A tryptophan stands out on the helical surface of the target, a HAD-superfamily hydrolase (subfamily IA, variant 1) from an uncultured Spirochaetota bacterium. The binder is an 82-residue miniprotein.

Target sequence: MAIQALGFDLDGTLYPAWKMYGASAGLAFRYGTFLRAFAKARKILRDPGLMLRYENGAVENLAAFRDLQARIVAERLSSSIGDIKSLIDTIIYGKVEESFHSLQPYPDLIPCLEALRSAGFKLGLLSDLPPERKLSLMGLERFFHRSLCSEDSGSLKPDRRPFLALAAALDLPPASILYVGNKEAYDIRGARSVGMKTALLGSGRGSEADFCFRRWKDFNNWFFEGAGRLI

Starting binder: MTLLEVLKKLLKLVQEHPDDKKALSKKLKEAEKAHKKSDKYSGDARKIIRFFFRIIRRSVNKGFIDFFEIYTKALIEFVESQ

Predicted complex (target, then binder):
């Protein structure tokens, strides 16, 4: 099936991951115990085997996801769910997001997005965290027909639901979508599980992606001048 | 050894011997020395590298070995981009 749209991860794909860790480093020590528990909770949320312990009903929307996330963190910290939910809202969805004061994308990303839009492709974004502030800071909002957060589907990558939601939002079958990310275990495996084509920003060693690249200029050349449109 | 080479060894060390704070601190000091000896990095790059060194050192002092590994990886990514 011919490619008609591209889906993009955000953190570490449109801009280098060191910028994220640099921006939030001060918070890492002020709230270190909490942030480590939160990171562990996110790891648990991605692993169906570990999730069996939490006896979840259907987690199909943002509210249910945020409640489950808070319950896991609260258990790990021996704290009340209500207090932890408030703390997650303040720190993760507030202070961490606000710690970004400026953000620049990778070199050559914007020319690539412009070329894709000019050629008539739909562009979608799928991030495991709310994407709006980072897209605004980088000046990238105008490129994406749809921008989604995995949490809105009640799950995180590599679960199928966020990727199916992206395909539905683009009004296209997954097989006509090329998904671009930087994490083999989350982006590539998740997108492949729903039948999307895939490209990995990173080392191609052992990757199941259809294409691997290190610079957005190389992706652009492959897609337009090489075989990329025909995969 | 270049800064990048020492940082990669530091990353391997924390992955293989996360509890050896003395070894981690010693290897981190080697990385700091390699940075100071190098004339490769711009003033702005040097500020970012020093910032990450402070975070990594604070991580080992606090025993936050997961942060040590995370910030060492982030610094490697930055240095590779220079």
């Amino acid at each position: 099936m011919a490619i008609q749209a591209l889906g993009f991860d955000l953190d570490g794909t449109l801009y280098p991951a060191w910028k994220m860790y640099g921006a939030s480093a001060g918070l890492a020590f002020r709230y270190g115990t909490f942030l480590r528990a939160f990171a562990k909770a996110r790891k648990i949320l991605r692993d169906p085997g570990l999730m069996l312990r939490y006896e979840n009903g259907a987690v199909e929307n943002l509210a249910a996801f945020r409640d489950l996330q808070a319950r896991i963190v609260a258990e790990r910290l021996s704290s009340s769910i209500g207090d932890i939910k408030s703390l997650i809202d303040t720190i993760i969805y507030g202070k961490v997001e606000e710690s970004f004061h400026s953000l620049q994308p990778y070199p050559d990303l914007i020319p690539c997005l412009e070329a894709l839009r000019s050629a008539g492709f739909k562009l979608g974004l799928l991030s495991d965290l709310p994407p709006e502030r980072k897209l605004s800071l980088m000046g990238l909002e105008r490129f994406f027909h749809r921008s989604l957060c995995s949490e809105d589907s009640g799950s995180l990558k590599p679960d199928r639901r966020p990727f199916l939601a992206l395909a539905a939002a683009l009004d296209l079958p997954p097989a006509s979508i090329l998904y671009v990310g930087n994490k083999e275990a989350y982006d590539i495996r998740g997108a492949r599980s729903v039948g999307m084509k895939t490209a990995l920003l990173g080392s191609g060693r052992g990757s199941e992606a259809d294409f691997c690249f290190r610079r957005w200029k190389d992706f652009n050349n492959w897609f337009f001048e090489g075989a990329g449109r025909l995969i | 050894m270049t800064l990048l080479e020492v940082l990669k060894k530091l990353l391997k060390l924390v992955q293989e011997h996360p509890d050896d704070k003395k070894a981690l601190s010693k290897k981190l000091k080697e990385a700091e020395k390699a940075h100071k000896k190098s004339d490769k990095y711009s003033g702005d790059a040097r500020k970012i590298i020093r910032f990450f060194f402070r975070i990594i050192r604070r991580s080992v002092n606090k025993g936050f070995i997961d942060f040590f590994e995370i910030y060492t990886k982030a610094l490697i990514e930055f240095v590779e981009s220079q």

Every verdict on binding comes from a prediction about the interface, and the structures too are computed rather than measured. All swaps are in the binder, and each trial is compared with the parent sequence, the best design so far.

Do isoleucine 55 to glycine and phenylalanine 67 to isoleucine undermine what the parent sequence does well?

Result: Yes, predicted binding suffers badly. In the parent, Ile55 on helix 3 covers the target's Ala25 and Phe29, while Phe67 on helix 4 meets its Ala28, Phe29, Gly32 and Arg36. The variant cannot be placed reliably, perhaps because both swaps remove hydrophobic bulk and glycine also weakens helices.

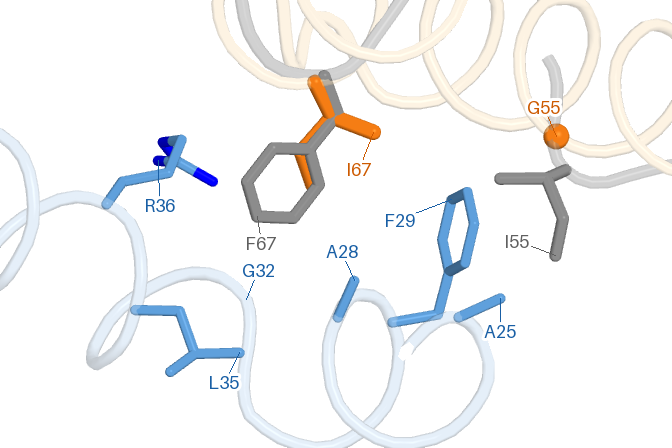
Positions 55 (glycine) and 67 (isoleucine) near the target's Ala25, Phe29 and Arg36, with old side chains gray, new ones orange and target residues blue. Throughout, dashed lines are the polar contacts of just the one model drawn; only those that persist from model to model count as bonds in the text.

Do phenylalanine 64 to leucine and tyrosine 71 to phenylalanine make a better binder?

Result: No, a worse one is predicted. Loop residue 64 loses its hold on the target's Phe29, Gly32 and Arg36. On helix 4, residue 71 gives up its hydroxyl and its hydrogen bond to the target's Tyr21 backbone, lying instead against Ala25, Ala28 and Phe29. The whole binder sits differently, and neither swap can be blamed alone.

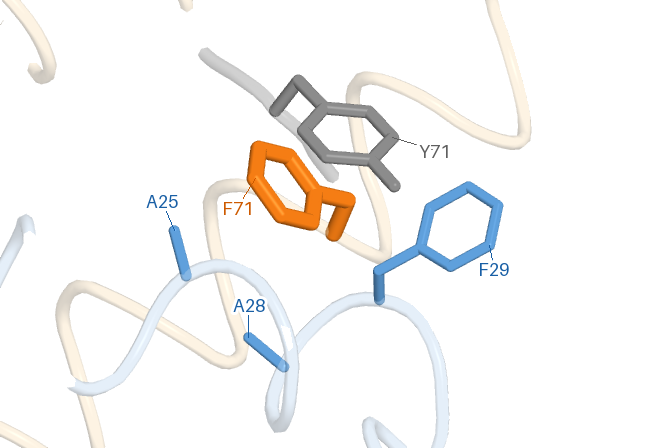
Tyrosine 71 to phenylalanine beside the target's Ala25, Ala28 and Phe29, with the old binder overlaid on the new pose.

If isoleucine 55 to leucine were the only difference, would binding remain the same?

Result: Yes, roughly, in the prediction. The equally large leucine still covers the target's Ala25 and Phe29, although neighbouring contacts shift. The parent stays.

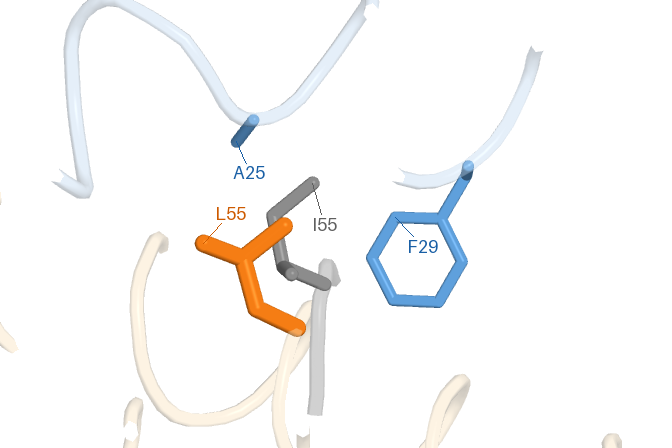
Isoleucine 55 to leucine beside the target's Ala25 and Phe29.

How does a variant with phenylalanine 64 to leucine and alanine 74 to isoleucine compare with the parent?

Result: Its predicted affinity falls far short. Leu64 keeps only the target's Phe29. Ile74, on helix 4, meets the target's Trp18 and Tyr21 as alanine did, but the binder's Glu77 loses a hydrogen bond to the target's Ala17 backbone. Crowding at 74 may add to the lost ring at 64.

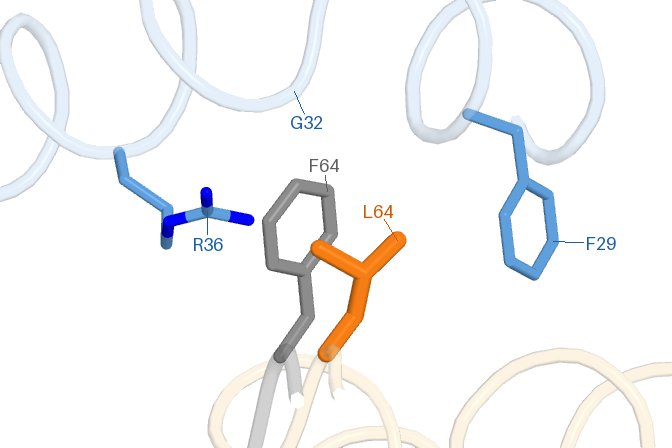
Phenylalanine 64 to leucine near the target's Phe29, Gly32 and Arg36.

Is arginine 58 to serine expected to enhance affinity, reduce it or leave it alone?

Result: It reduces predicted affinity. This helix 3 position still touches the target's Phe29, but serine probably covers less of the ring than arginine's long chain. The binder's Phe67 also slips off that ring.

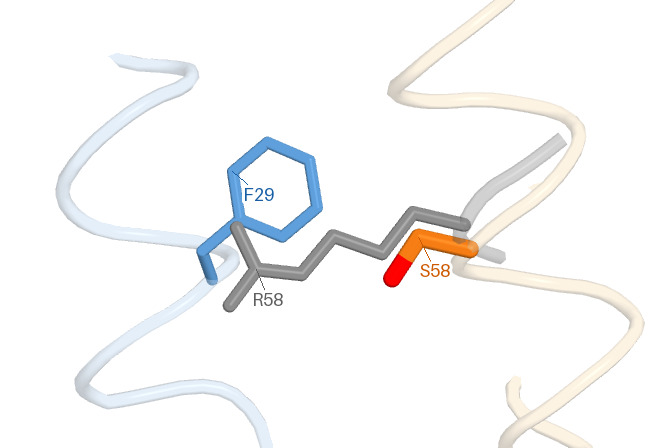
Arginine 58 to serine beside the target's Phe29.

Does phenylalanine 64 to tyrosine undermine the parent's strengths?

Result: No, it builds on them in the prediction, and this variant becomes the parent sequence. The loop's ring still lies against the target's Phe29, Gly32 and Arg36. The added hydroxyl may suit this partly polar spot, though the unchanged contacts do not explain the gain.

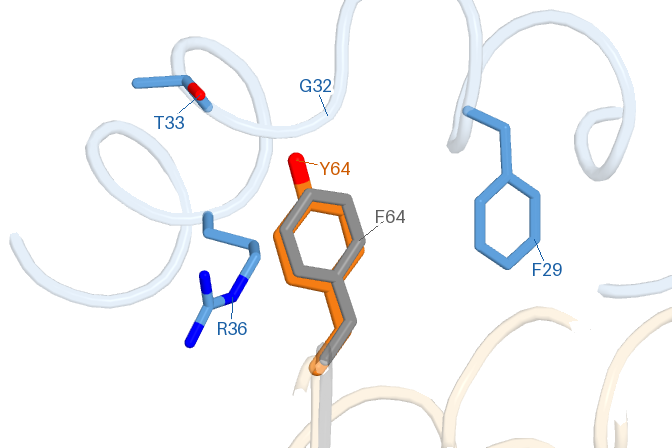
Phenylalanine 64 to tyrosine among the target's Phe29, Gly32, Thr33 and Arg36.

Do lysine 62 to arginine and glutamate 77 to methionine improve the binder?

Result: No, it is predicted to be much worse. Arg62, on helix 3, keeps lysine's contact with the target's Phe29 and adds a hydrogen bond to its backbone. On helix 4, Met77 merely touches the target's Trp18, whereas glutamate also met Pro16 and Ala17 and hydrogen-bonded to the Ala17 and Trp18 backbone. Losing that anchor is the likelier cause, though the swaps are not tested separately.

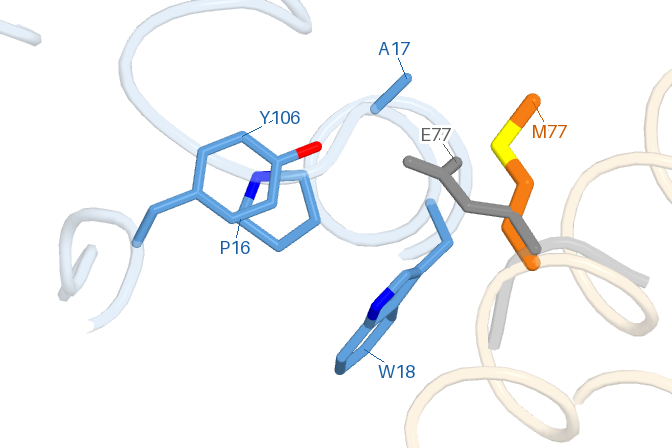
Glutamate 77 to methionine near the target's Pro16, Ala17, Trp18 and Tyr106.

With phenylalanine 51 to leucine and isoleucine 55 to leucine, would binding stay the same?

Result: No, predicted binding increases, and both swaps enter the parent sequence. On helix 3, residue 51 moves from the target's Gly22 and Ala25 to Ala25 and Phe29, which Leu55 also covers. The binder's Arg54 and Arg58 gain a contact and a backbone hydrogen bond, respectively, with Phe29, while its Tyr64 leaves that ring. Helix 3 seems to settle better, with the credit going to the pair.

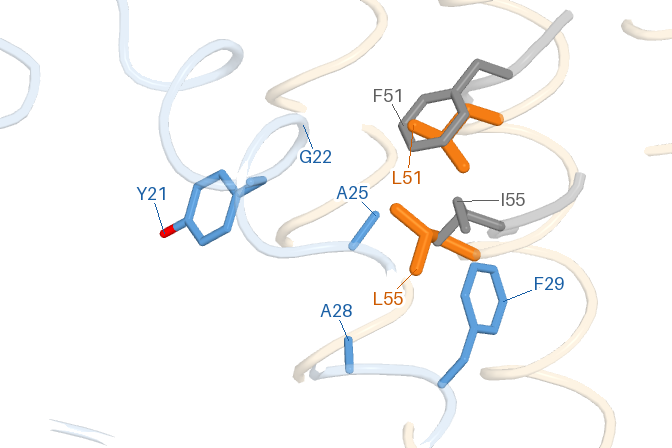
Leucines replacing phenylalanine 51 and isoleucine 55 near the target's Tyr21, Ala25 and Phe29.

How does the phenylalanine 53 to leucine variant measure up?

Result: It closely matches the parent in predicted affinity and is not kept. Neither side chain at this helix 3 position makes lasting contact with the target.

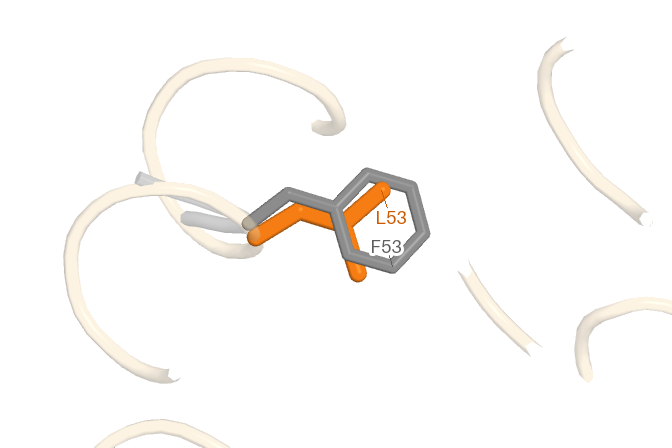
Phenylalanine 53 to leucine, with no target residue close enough to draw.

Is valine 60 to leucine affinity-enhancing, affinity-reducing or neutral?

Result: It is predicted to be neutral, so the parent stays. This helix 3 position also lies off the interface. The binder's Tyr64 and Phe67 gain contacts while its Leu51 and Phe52 lose some, apparently an even trade.

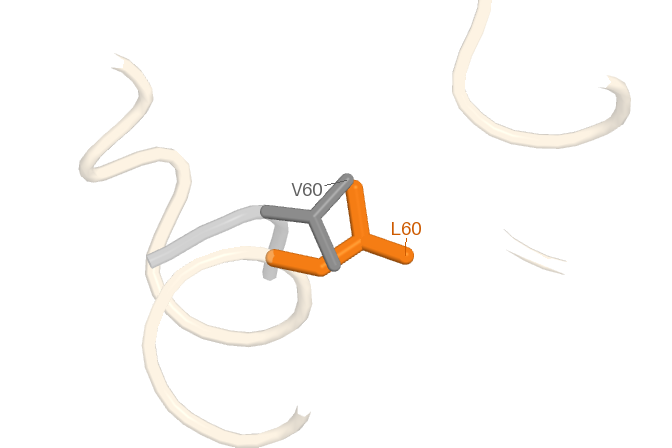
Valine 60 to leucine, too far from the target for any of its residues to appear.

Does leucine 55 to alanine undermine the parent's fit?

Result: Yes, predicted binding weakens. Alanine only grazes the target's Ala25 and misses Phe29, which the binder's Leu51 also loses. A methyl group seems too short for this hydrophobic patch.

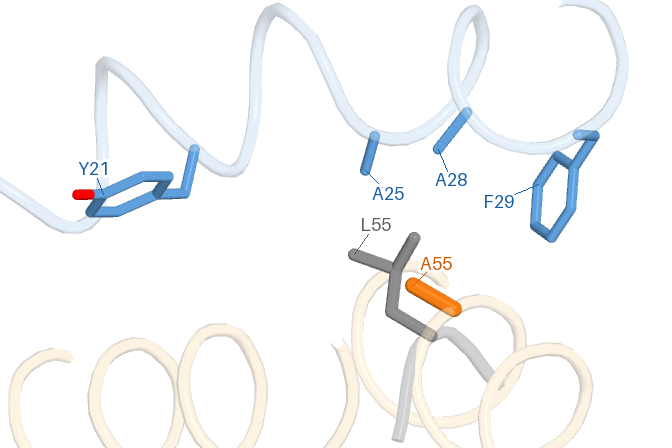
Leucine 55 to alanine near the target's Ala25 and Phe29.

Do arginine 54 to phenylalanine and leucine 55 to valine yield a better binder?

Result: No, the prediction is worse. Phe54 only brushes the target's Phe29, where arginine rested, and Val55 hardly reaches its Ala25. The binder's Arg58 loses its hydrogen bond too. Valine's shortness fits the alanine result, but either swap could contribute.

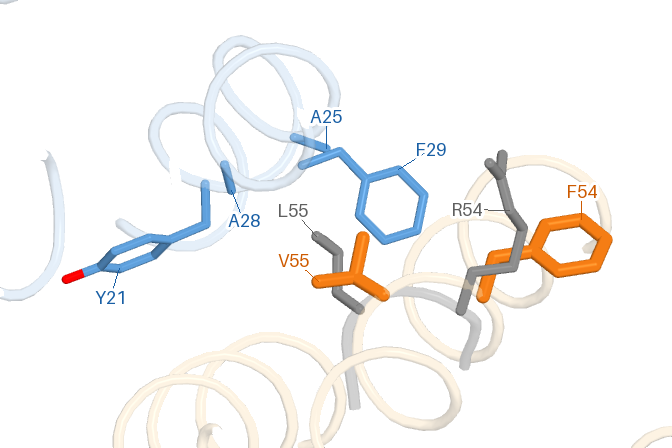
Phenylalanine replacing arginine 54 and valine replacing leucine 55 near the target's Ala25 and Phe29.

If only aspartate 66 to asparagine is introduced, does binding hold steady?

Result: No, predicted binding drops sharply. Asp66, on helix 4, forms a salt bridge with the target's Arg36. Asparagine, similar in size but uncharged, keeps no stable contact, suggesting that the charge matters.

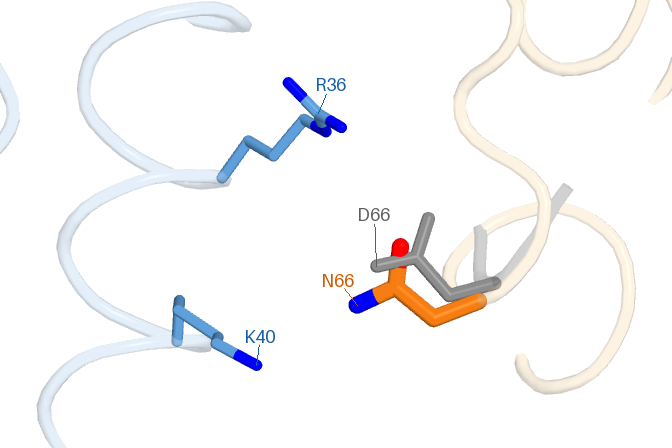
Aspartate 66 to asparagine near the target's Arg36 and Lys40.

How does the isoleucine 48 to aspartate variant compare with the parent?

Result: It falls far short in predicted affinity, with no dependable pose. Ile48, on helix 3, rests against the target's Trp18, where burying a charge is probably costly.

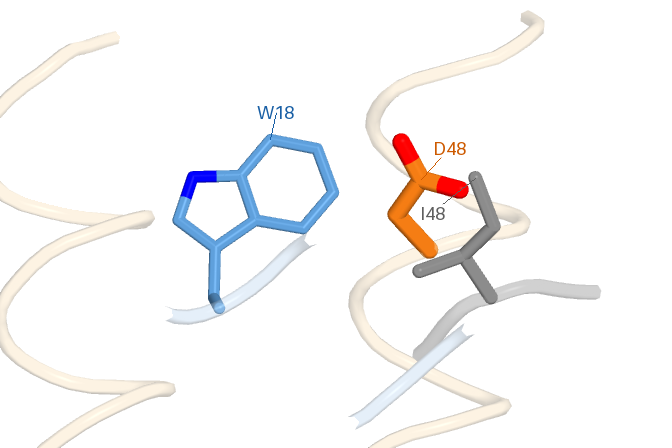
Isoleucine 48 to aspartate beside the target's Trp18.

Together, do leucine 51 to phenylalanine and valine 60 to leucine raise affinity, lower it or do neither?

Result: Neither, in the prediction, and the parent stays. Phe51 touches the target's Gly22 instead of Ala25 and Phe29, Leu60 remains off the interface, and the binder's Tyr64 and Phe67 regain contacts. Leucine at 51 therefore appears not to be essential.

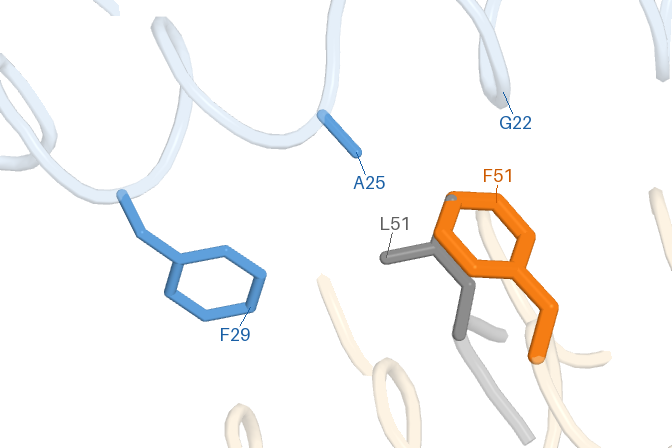
Leucine 51 to phenylalanine near the target's Gly22, Ala25 and Phe29.

The best design overall carries Leu51, Leu55 and Tyr64. It is predicted to bind better than the start, with a confidently modelled interface.

Final binder: MTLLEVLKKLLKLVQEHPDDKKALSKKLKEAEKAHKKSDKYSGDARKIIRLFFRLIRRSVNKGYIDFFEIYTKALIEFVESQ

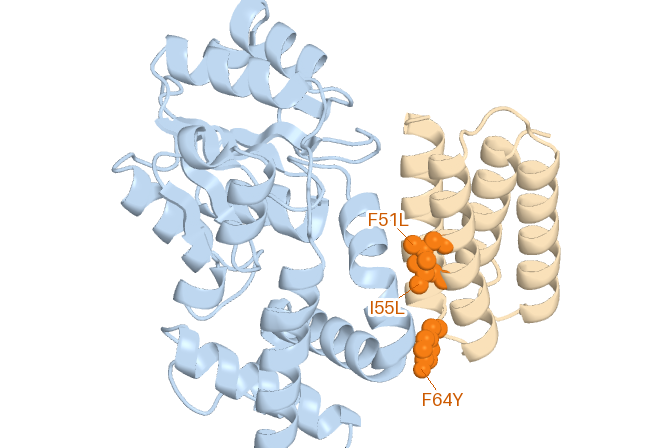
The final complex, with the target pale blue, the binder pale orange and the changed side chains as orange spheres.

The predictions favor hydrophobic cover on two target patches. Around Trp18 and Tyr21, the binder supplies Ile48, Phe52, Ile70, Tyr71, Ala74 and Phe78, several never varied. Over Ala25 and Phe29, they favor leucine or isoleucine at binder position 55, leucine or phenylalanine at 51, and a long arginine at 58.

Near the target's Arg36, they favor a negative charge at binder position 66 and a ring at 64, preferably tyrosine, which hydrogen-bonds to the target's Thr33 in the final model. The binder's Phe67 packs alongside. At the other end, its Glu77 bonds to the target's Tyr106 and the backbone of Ala17 and Trp18.

The predictions argue against aspartate at binder position 48, short side chains at 55 or 58, and neutralising 66. On evidence from paired swaps only, they also discourage leucine at 64, bulk at 74 and a nonpolar residue at 77.